Fitting an antibody to the helices of a PhoU domain

How does an antibody hold a helical surface where greasy methionine, leucine and isoleucine side chains lie beside acidic ones? It must bury the former without leaving the latter stripped of water and unpartnered. Our target was a PhoU domain-containing protein from Chloroflexota. All structures were models, and every binding effect was predicted from them rather than measured.

The target sequence was: MSEIALLRQQIEFELVAMRRGLTGLASGRARHDFIHASMSRIGTCQDHLAHHLGDNTATMMVCQIYIDTMEQVLPQE

The starting antibody Fv was: VH: QVQLVQSGAEVKKPGSSVKVSCKASGYGSFLHAIHWVRQAPGQGLEWMGWIIPFLGQTQYNEKFKGRVTITADKSTSTAYMELSSLRSEDTAVYYCARLGRYFSYWGQGTTVTVSS VL: DIQMTQSPSSLSASVGDRVTITCKASQNVNNRLAWYQQKPGKAPKSLISSATNLQSGVPSRFSGSGSGTDFTLTISSLQPEDFATYFCQQNNVYSVTFGQGTKVEIK

Predicted starting complex, target first:
Amino acid sequence: MSEIALLRQQIEFELVAMRRGLTGLASGRARHDFIHASMSRIGTCQDHLAHHLGDNTATMMVCQIYIDTMEQVLPQE
Amino acid sequence: QVQLVQSGAEVKKPGSSVKVSCKASGYGSFLHAIHWVRQAPGQGLEWMGWIIPFLGQTQYNEKFKGRVTITADKSTSTAYMELSSLRSEDTAVYYCARLGRYFSYWGQGTTVTVSS
Amino acid sequence: DIQMTQSPSSLSASVGDRVTITCKASQNVNNRLAWYQQKPGKAPKSLISSATNLQSGVPSRFSGSGSGTDFTLTISSLQPEDFATYFCQQNNVYSVTFGQGTKVEIK
């Protein structure tokens, strides 16, 4: 698996975890800290992607993964 | 239940600007991209751009780049679309929408009339 | 940008008719294709998502088919409330484009 593919996979993992945390955790400091940490790890992956692809391509790639991940309806809703 | 509620109708003069608001309600409602789409009288739907409020990222239709600015306020779950240098051709109903792969939700629309 | 071309631009039909509307994309959009119904003075209403998924509350006489570049919306037995304009829509992170619309009128 290419480095780019691994970075994309890691971003997707962090976004899935963040979506679950935003819908599953009670509001408060723990939720805030969890979300902040996930966003920081996504930012690190995005920076690595930008080294390979340039800033614009990396940003749009993260946006596409975000949209795809966040568009799903939660089953228990 | 997801709802998108827009600000009221506006009458504007050519050369001025308009700023339309779109308040999202419902759990998780501001995690999704918010799109702006307009429809001139008797015409089809024209996409203007999107914002992902959580990331602070935007994308614009090139036709409107330079005249349209899309912003969001996460604390109030409100997105905004500002269109500048208005002309009579900008007379339309302006919608905010979530245009998801599996579902979509539309605001009620905001009529903007540009006339002398 | 991806162009979406609908056929026909308008049609006249009678209650009970089978109506077929097509949408052609200038590039492969996989299944990222939605169909909307719009009545005058109203926001568009989602009918079909992901090319084939019937939305909640939409009558089963509506169906969508196709993938890639060629898509079809079918109304199996037209009802009085189905006289409206229909739009296809694709989206990706770069742009959203709509077909020009198909007006379905009473014959």

Numbering runs sequentially along each chain. Initially, the heavy chain's second loop covered target Met18, Leu22, Cys63, Tyr66 and Ile67, its third loop met Glu71 and Gln72, and the light chain reached Met60, Gln64 and Asp68. Each mutant was compared with the parent, the best design so far.

Heavy-chain G28R+L31V was predicted to be beneficial and became the parent. Arg28, like the glycine, made no lasting contact. Val31 kept the backbone hydrogen bond to target Tyr66 but traded Leu22 for Met70. These contacts did not explain the gain.

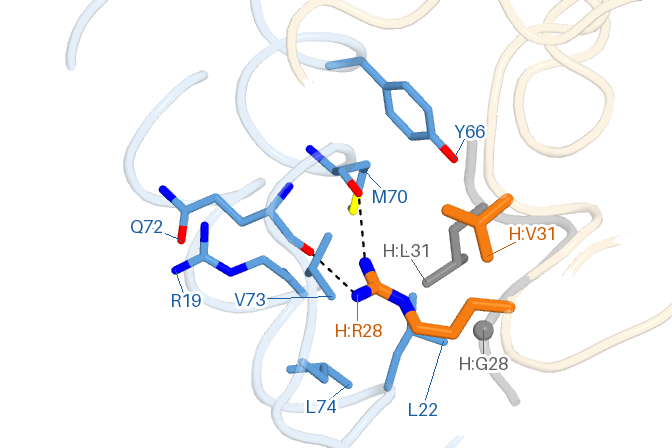
Heavy-chain G28R+L31V near target Leu22, Tyr66 and Met70, with old side chains gray, new ones orange and target residues blue. Here and below, any dashes link polar atoms that lie close in one sampled model; some don't hold up in repeat predictions, and the text doesn't count them.

Heavy-chain L55A+Y102H brought a large predicted loss, and the model could not place it reliably. Leu55 had covered target Met39 and Tyr66, whereas Tyr102 only grazed Glu71. Removing that hydrophobic cover may have mattered, though the changes were not separated.

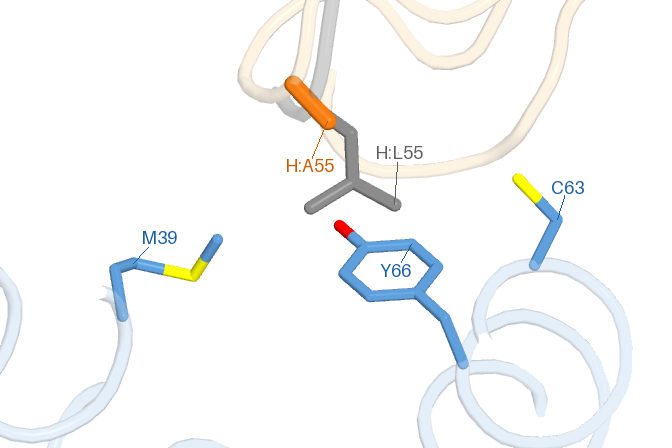
Heavy-chain L55A, laid onto the parent's pose, near target Met39, Cys63 and Tyr66.

Heavy-chain V31L+F103G was more likely to bind, by the model, and was carried forward. The restored leucine regained target Leu22 in place of Met70. Gly103 gave up a marginal touch on Glu71, against which heavy-chain Tyr102 now packed, perhaps because it had more room.

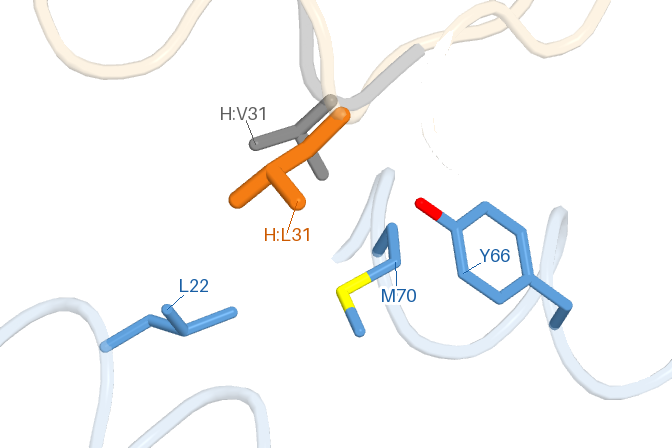
Heavy-chain V31L beside target Leu22, Tyr66 and Met70.

Heavy-chain L31I+G100D was predicted to be neutral, so the parent stayed. Ile31 retained the leucine's contacts and added target Met70. Asp100 brought negative charge close to target Glu71, and repulsion may have offset the extra packing.

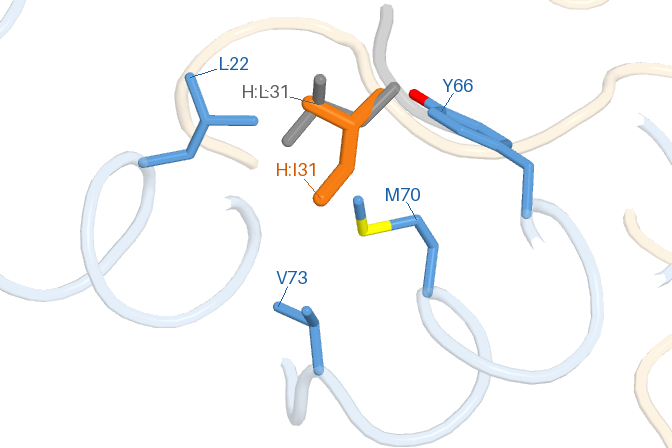
Heavy-chain L31I among target Leu22, Tyr66 and Met70.

Heavy-chain L55P+light-chain V93W was far less likely to bind, by the model, with no trustworthy pose. Leu55 had rested on target Tyr66, and Val93 against Met60, Cys63 and Gln64. Proline restricts the backbone and tryptophan needs space, so either could have spoiled the fit.

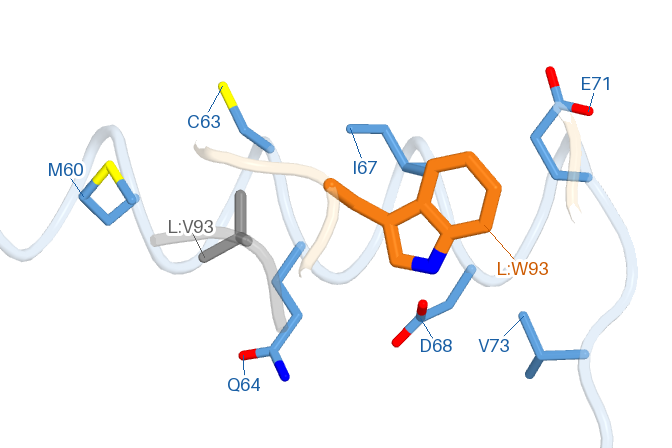
Light-chain V93W near target Met60, Cys63 and Gln64.

With heavy-chain G100I+Y102A came a predicted loss. Ile100 packed against target Glu71, which glycine had only brushed, but Ala102 lost the tyrosine's hold on Glu71 and Gln72. The broad ring probably suited those long polar side chains better.

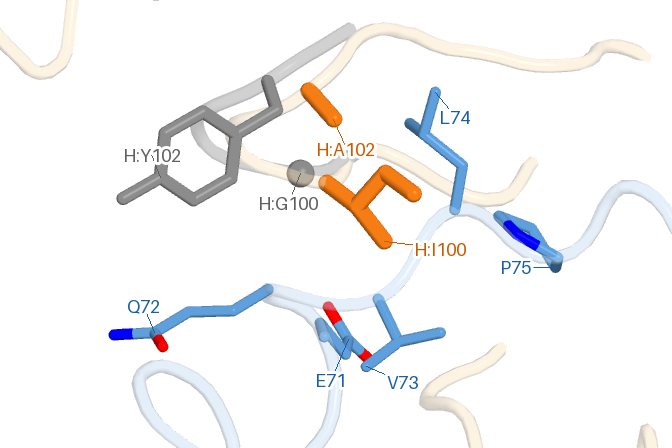
Heavy-chain G100I+Y102A near target Glu71 and Gln72.

Heavy-chain R28Y+light-chain V93Y was predicted to be strongly deleterious, and its placement was uncertain. In the parent, Arg28 hydrogen-bonded to the target Leu22 backbone, despite lying near the target's like-charged Arg31. Losing that bond, or crowding Val93's spot with a ring, could have been responsible.

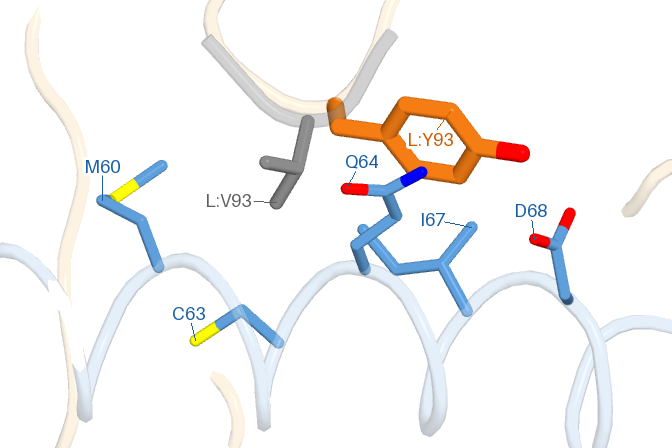
Light-chain V93Y near target Met60, Cys63 and Gln64.

A large predicted loss followed heavy-chain A33I+light-chain N92E. Ile33 pressed on target Ile67 and Glu71, which alanine had scarcely reached, while Glu92 lost a faint contact with Gln64. The antibody shifted and heavy-chain Ile52 left Ile67, suggesting that added bulk displaced existing packing.

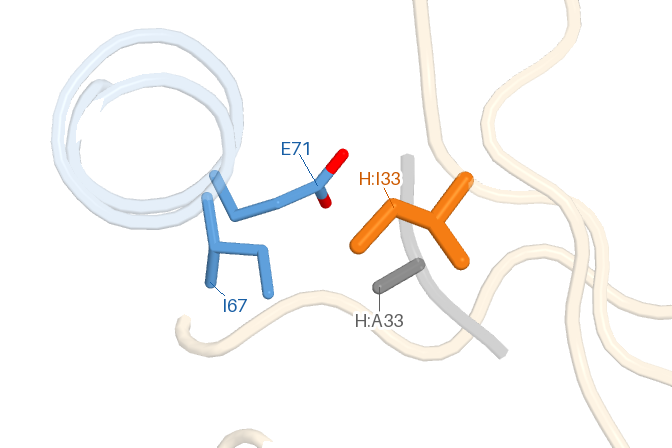
Heavy-chain A33I against target Ile67 and Glu71.

Heavy-chain I52T+light-chain N92Q was also much less likely to bind, by the model. The smaller, more polar Thr52 kept target Tyr66 and Ile67 but lost Cys63, plausibly covering this greasy patch less well. Gln92 found no stable partner, and light-chain Val93 lost its backbone bond to target Gln64.

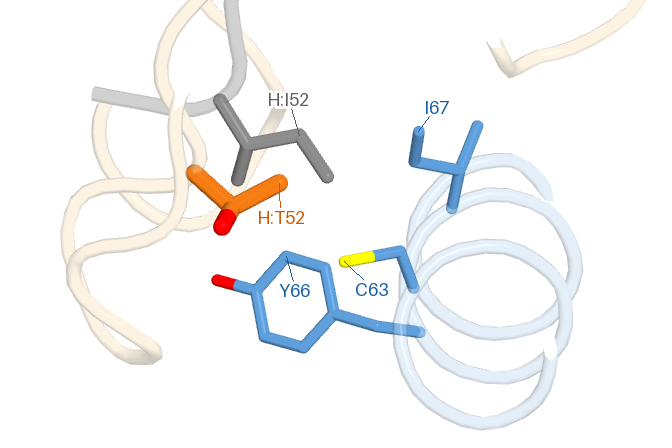
Heavy-chain I52T beside target Cys63, Tyr66 and Ile67.

For heavy-chain Q59Y+Y102R, the predicted loss was large. Tyr59 turned a glancing contact with target Met60 into packing, but light-chain Val93 lost Met60 and Cys63. Arg102 left target Glu71 and Gln72 for Val73, forming no salt bridge despite the nearby acid.

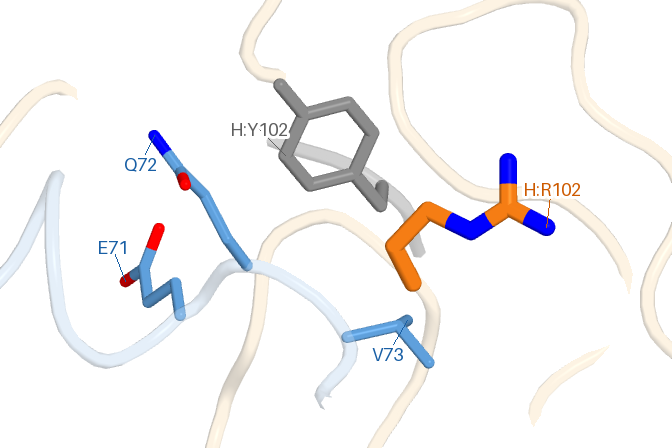
Heavy-chain Y102R near target Glu71, Gln72 and Val73.

Heavy-chain G100K+light-chain V93F was predicted to be highly deleterious. Lys100 lay against target Glu71 without pairing charges, and heavy-chain Tyr102 lost that contact. Phe93 kept target Gln64 and reached Ile67, but surrendered Met60, Cys63 and the backbone bond. All three aromatics here accompanied large losses, suggesting limited room, although none was tested alone.

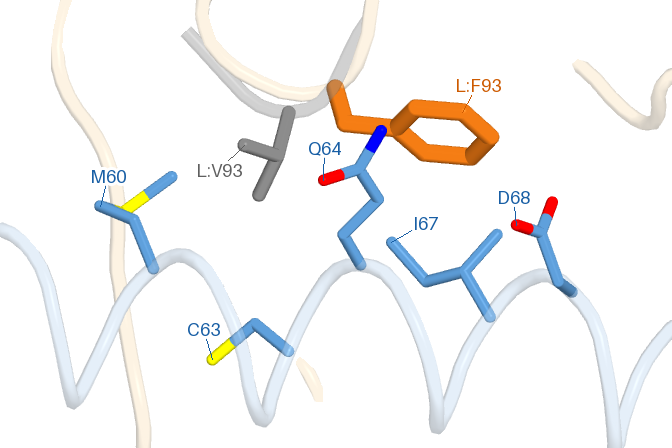
Light-chain V93F near target Met60, Cys63, Gln64 and Ile67.

Heavy-chain L31G+L99K was less likely to bind, by the model. Gly31 preserved the bond to target Tyr66 but had no side chain to cover Leu22. Lys99 leaned on Glu71 more than leucine had, again without a salt bridge. The pose moved, and heavy-chain Phe54 and Tyr102 lost target Tyr66 and Glu71, respectively.

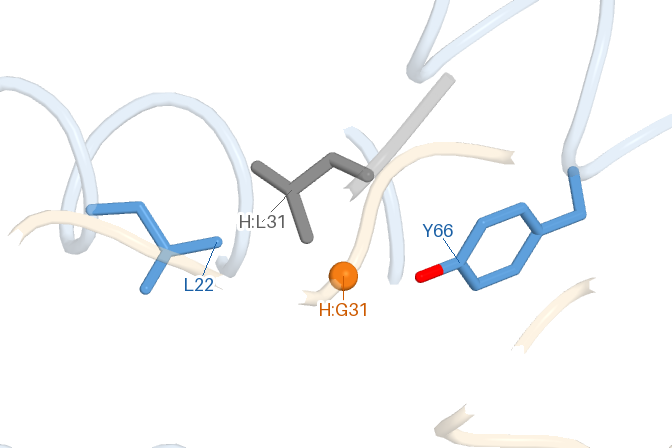
Heavy-chain L31G beside target Leu22 and Tyr66.

The pair of heavy-chain changes L31D+Q57Y was predicted to be neutral and was not retained. Asp31 exchanged target Leu22 for Met70, keeping the backbone bond. Tyr57 held Cys63 as glutamine had, adding packing on target Thr59 and a hydrogen bond to Gln46. Its reach may have compensated for putting charge beside a hydrophobic patch.

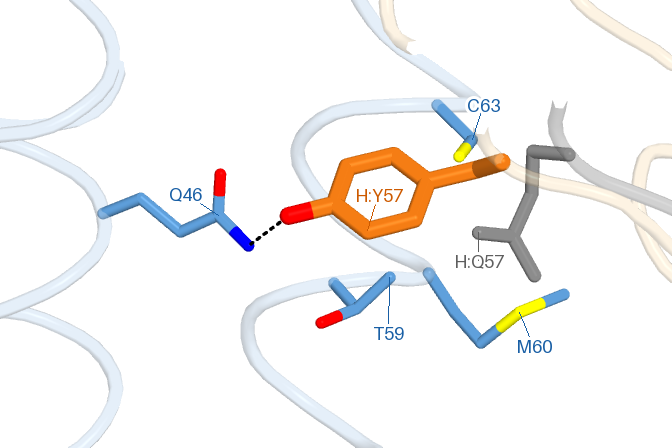
Heavy-chain Q57Y among target Gln46, Thr59 and Cys63.

Heavy-chain L31T+H32Y gave a large predicted loss. Thr31 kept only the bond to target Tyr66, while Tyr32 covered Leu22 and Met70, where histidine had skimmed Met70 and Glu71. The antibody moved, loosening heavy-chain Ile52, Leu55 and Tyr102, perhaps to accommodate the larger ring.

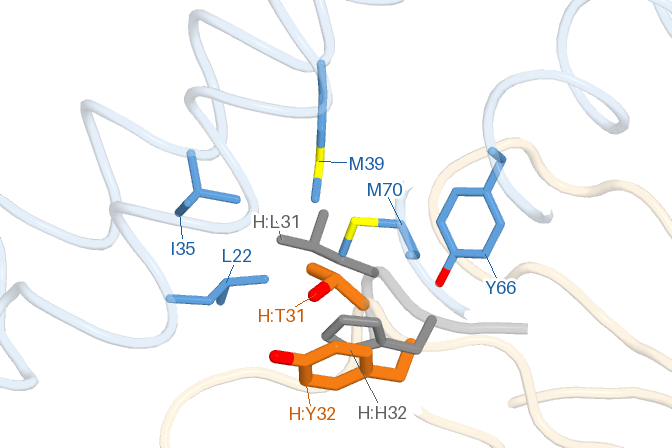
Heavy-chain L31T+H32Y, with the parent laid onto the new pose, near target Leu22, Tyr66 and Met70.

Heavy-chain S29A+light-chain N91D produced a predicted gain and became the parent. Ala29 just brushed target Pro75, which serine had not, and light-chain position 91 still made no persistent contact. The benefit may have been indirect: heavy-chain Val2 now met Pro75, and Arg28 and Leu31 met Val73. Arg28 also lost its bond to target Leu22 and moved away from the target's Arg31.

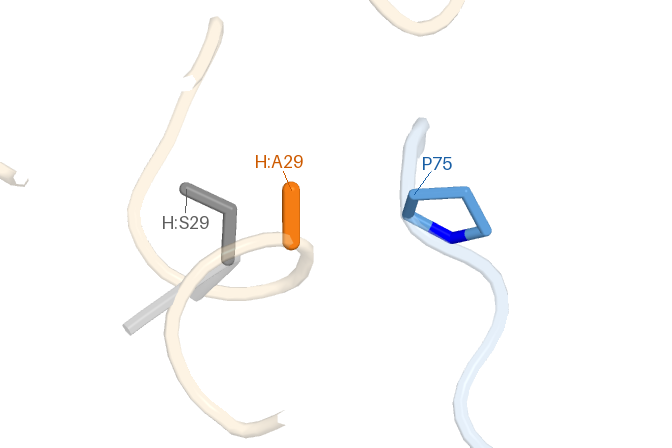
Heavy-chain S29A near target Pro75.

Heavy-chain I52L+light-chain N92L was predicted to be deleterious. Leu52 still touched target Cys63, Tyr66 and Ile67, and Leu92 still grazed Gln64. Elsewhere, heavy-chain Phe54 lost target Met39, heavy-chain Arg101 its bond to Asp68, and light-chain Val93 its contact with Cys63. Side-chain shape may have influenced how these residues settled.

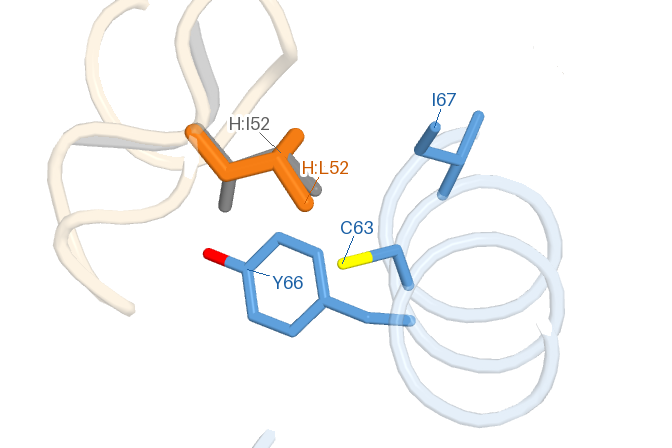
Heavy-chain I52L beside target Cys63, Tyr66 and Ile67.

Heavy-chain Y27W+light-chain Y94F was less likely to bind, by the model. Trp27 kept target Leu22 and added the target's Arg31, while Phe94 kept Met60. Both changes removed a hydroxyl, but the contacts offered no clear reason for the loss.

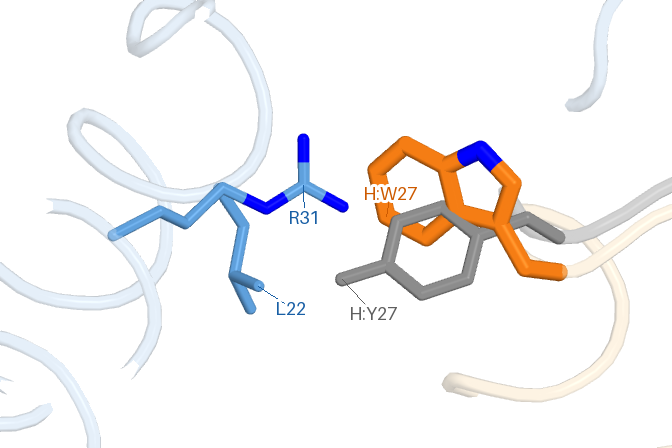
Heavy-chain Y27W near target Leu22 and Arg31.

The best design therefore carried heavy-chain G28R+S29A+F103G and light-chain N91D. It was far more likely to bind than the start, by the model, and its interface was predicted with confidence.

Its sequence was: VH: QVQLVQSGAEVKKPGSSVKVSCKASGYRAFLHAIHWVRQAPGQGLEWMGWIIPFLGQTQYNEKFKGRVTITADKSTSTAYMELSSLRSEDTAVYYCARLGRYGSYWGQGTTVTVSS VL: DIQMTQSPSSLSASVGDRVTITCKASQNVNNRLAWYQQKPGKAPKSLISSATNLQSGVPSRFSGSGSGTDFTLTISSLQPEDFATYFCQQDNVYSVTFGQGTKVEIK

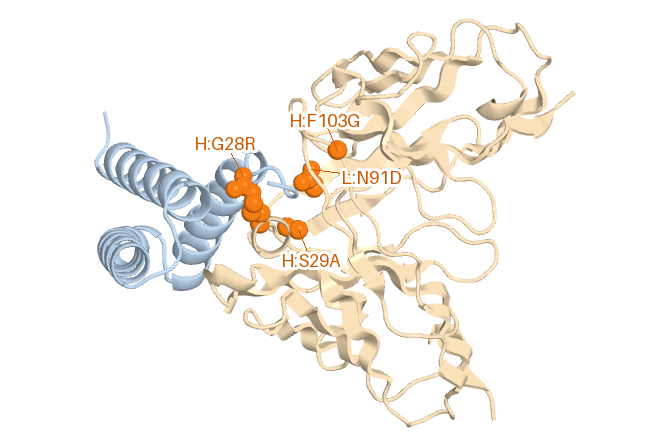
The final complex, with the target pale blue, the antibody pale orange and side chains that differ from the start as orange spheres.

So what did this target want? The predictions favored hydrophobic cover over its Met18, Leu22, Ile35, Met39, Cys63, Tyr66 and Ile67, supplied by heavy-chain Trp50, Ile52, Phe54 and Leu55, with Tyr27 and Leu31 alongside. Heavy-chain position 31 tolerated some variety, probably because its bond to target Tyr66 came from the backbone. Compact side chains were favored at heavy-chain 33 and light-chain 93, and tyrosine at heavy-chain 102, against target Glu71 and Gln72.

Around that core, the favored design paired arginines with the target's acids: heavy-chain Arg28 with Glu77, heavy-chain Arg101 with Glu71, and light-chain Arg32 with Asp68. It also engaged the target's tail at Val73 and Pro75.

Since changes came in pairs, the cautions remain inferences. The predictions argued against aromatics at light-chain 93, extra bulk at heavy-chain 32 or 33, replacing heavy-chain Ile52, Leu55 or Tyr102, and adding positive charge near target Glu71 that cannot form a salt bridge.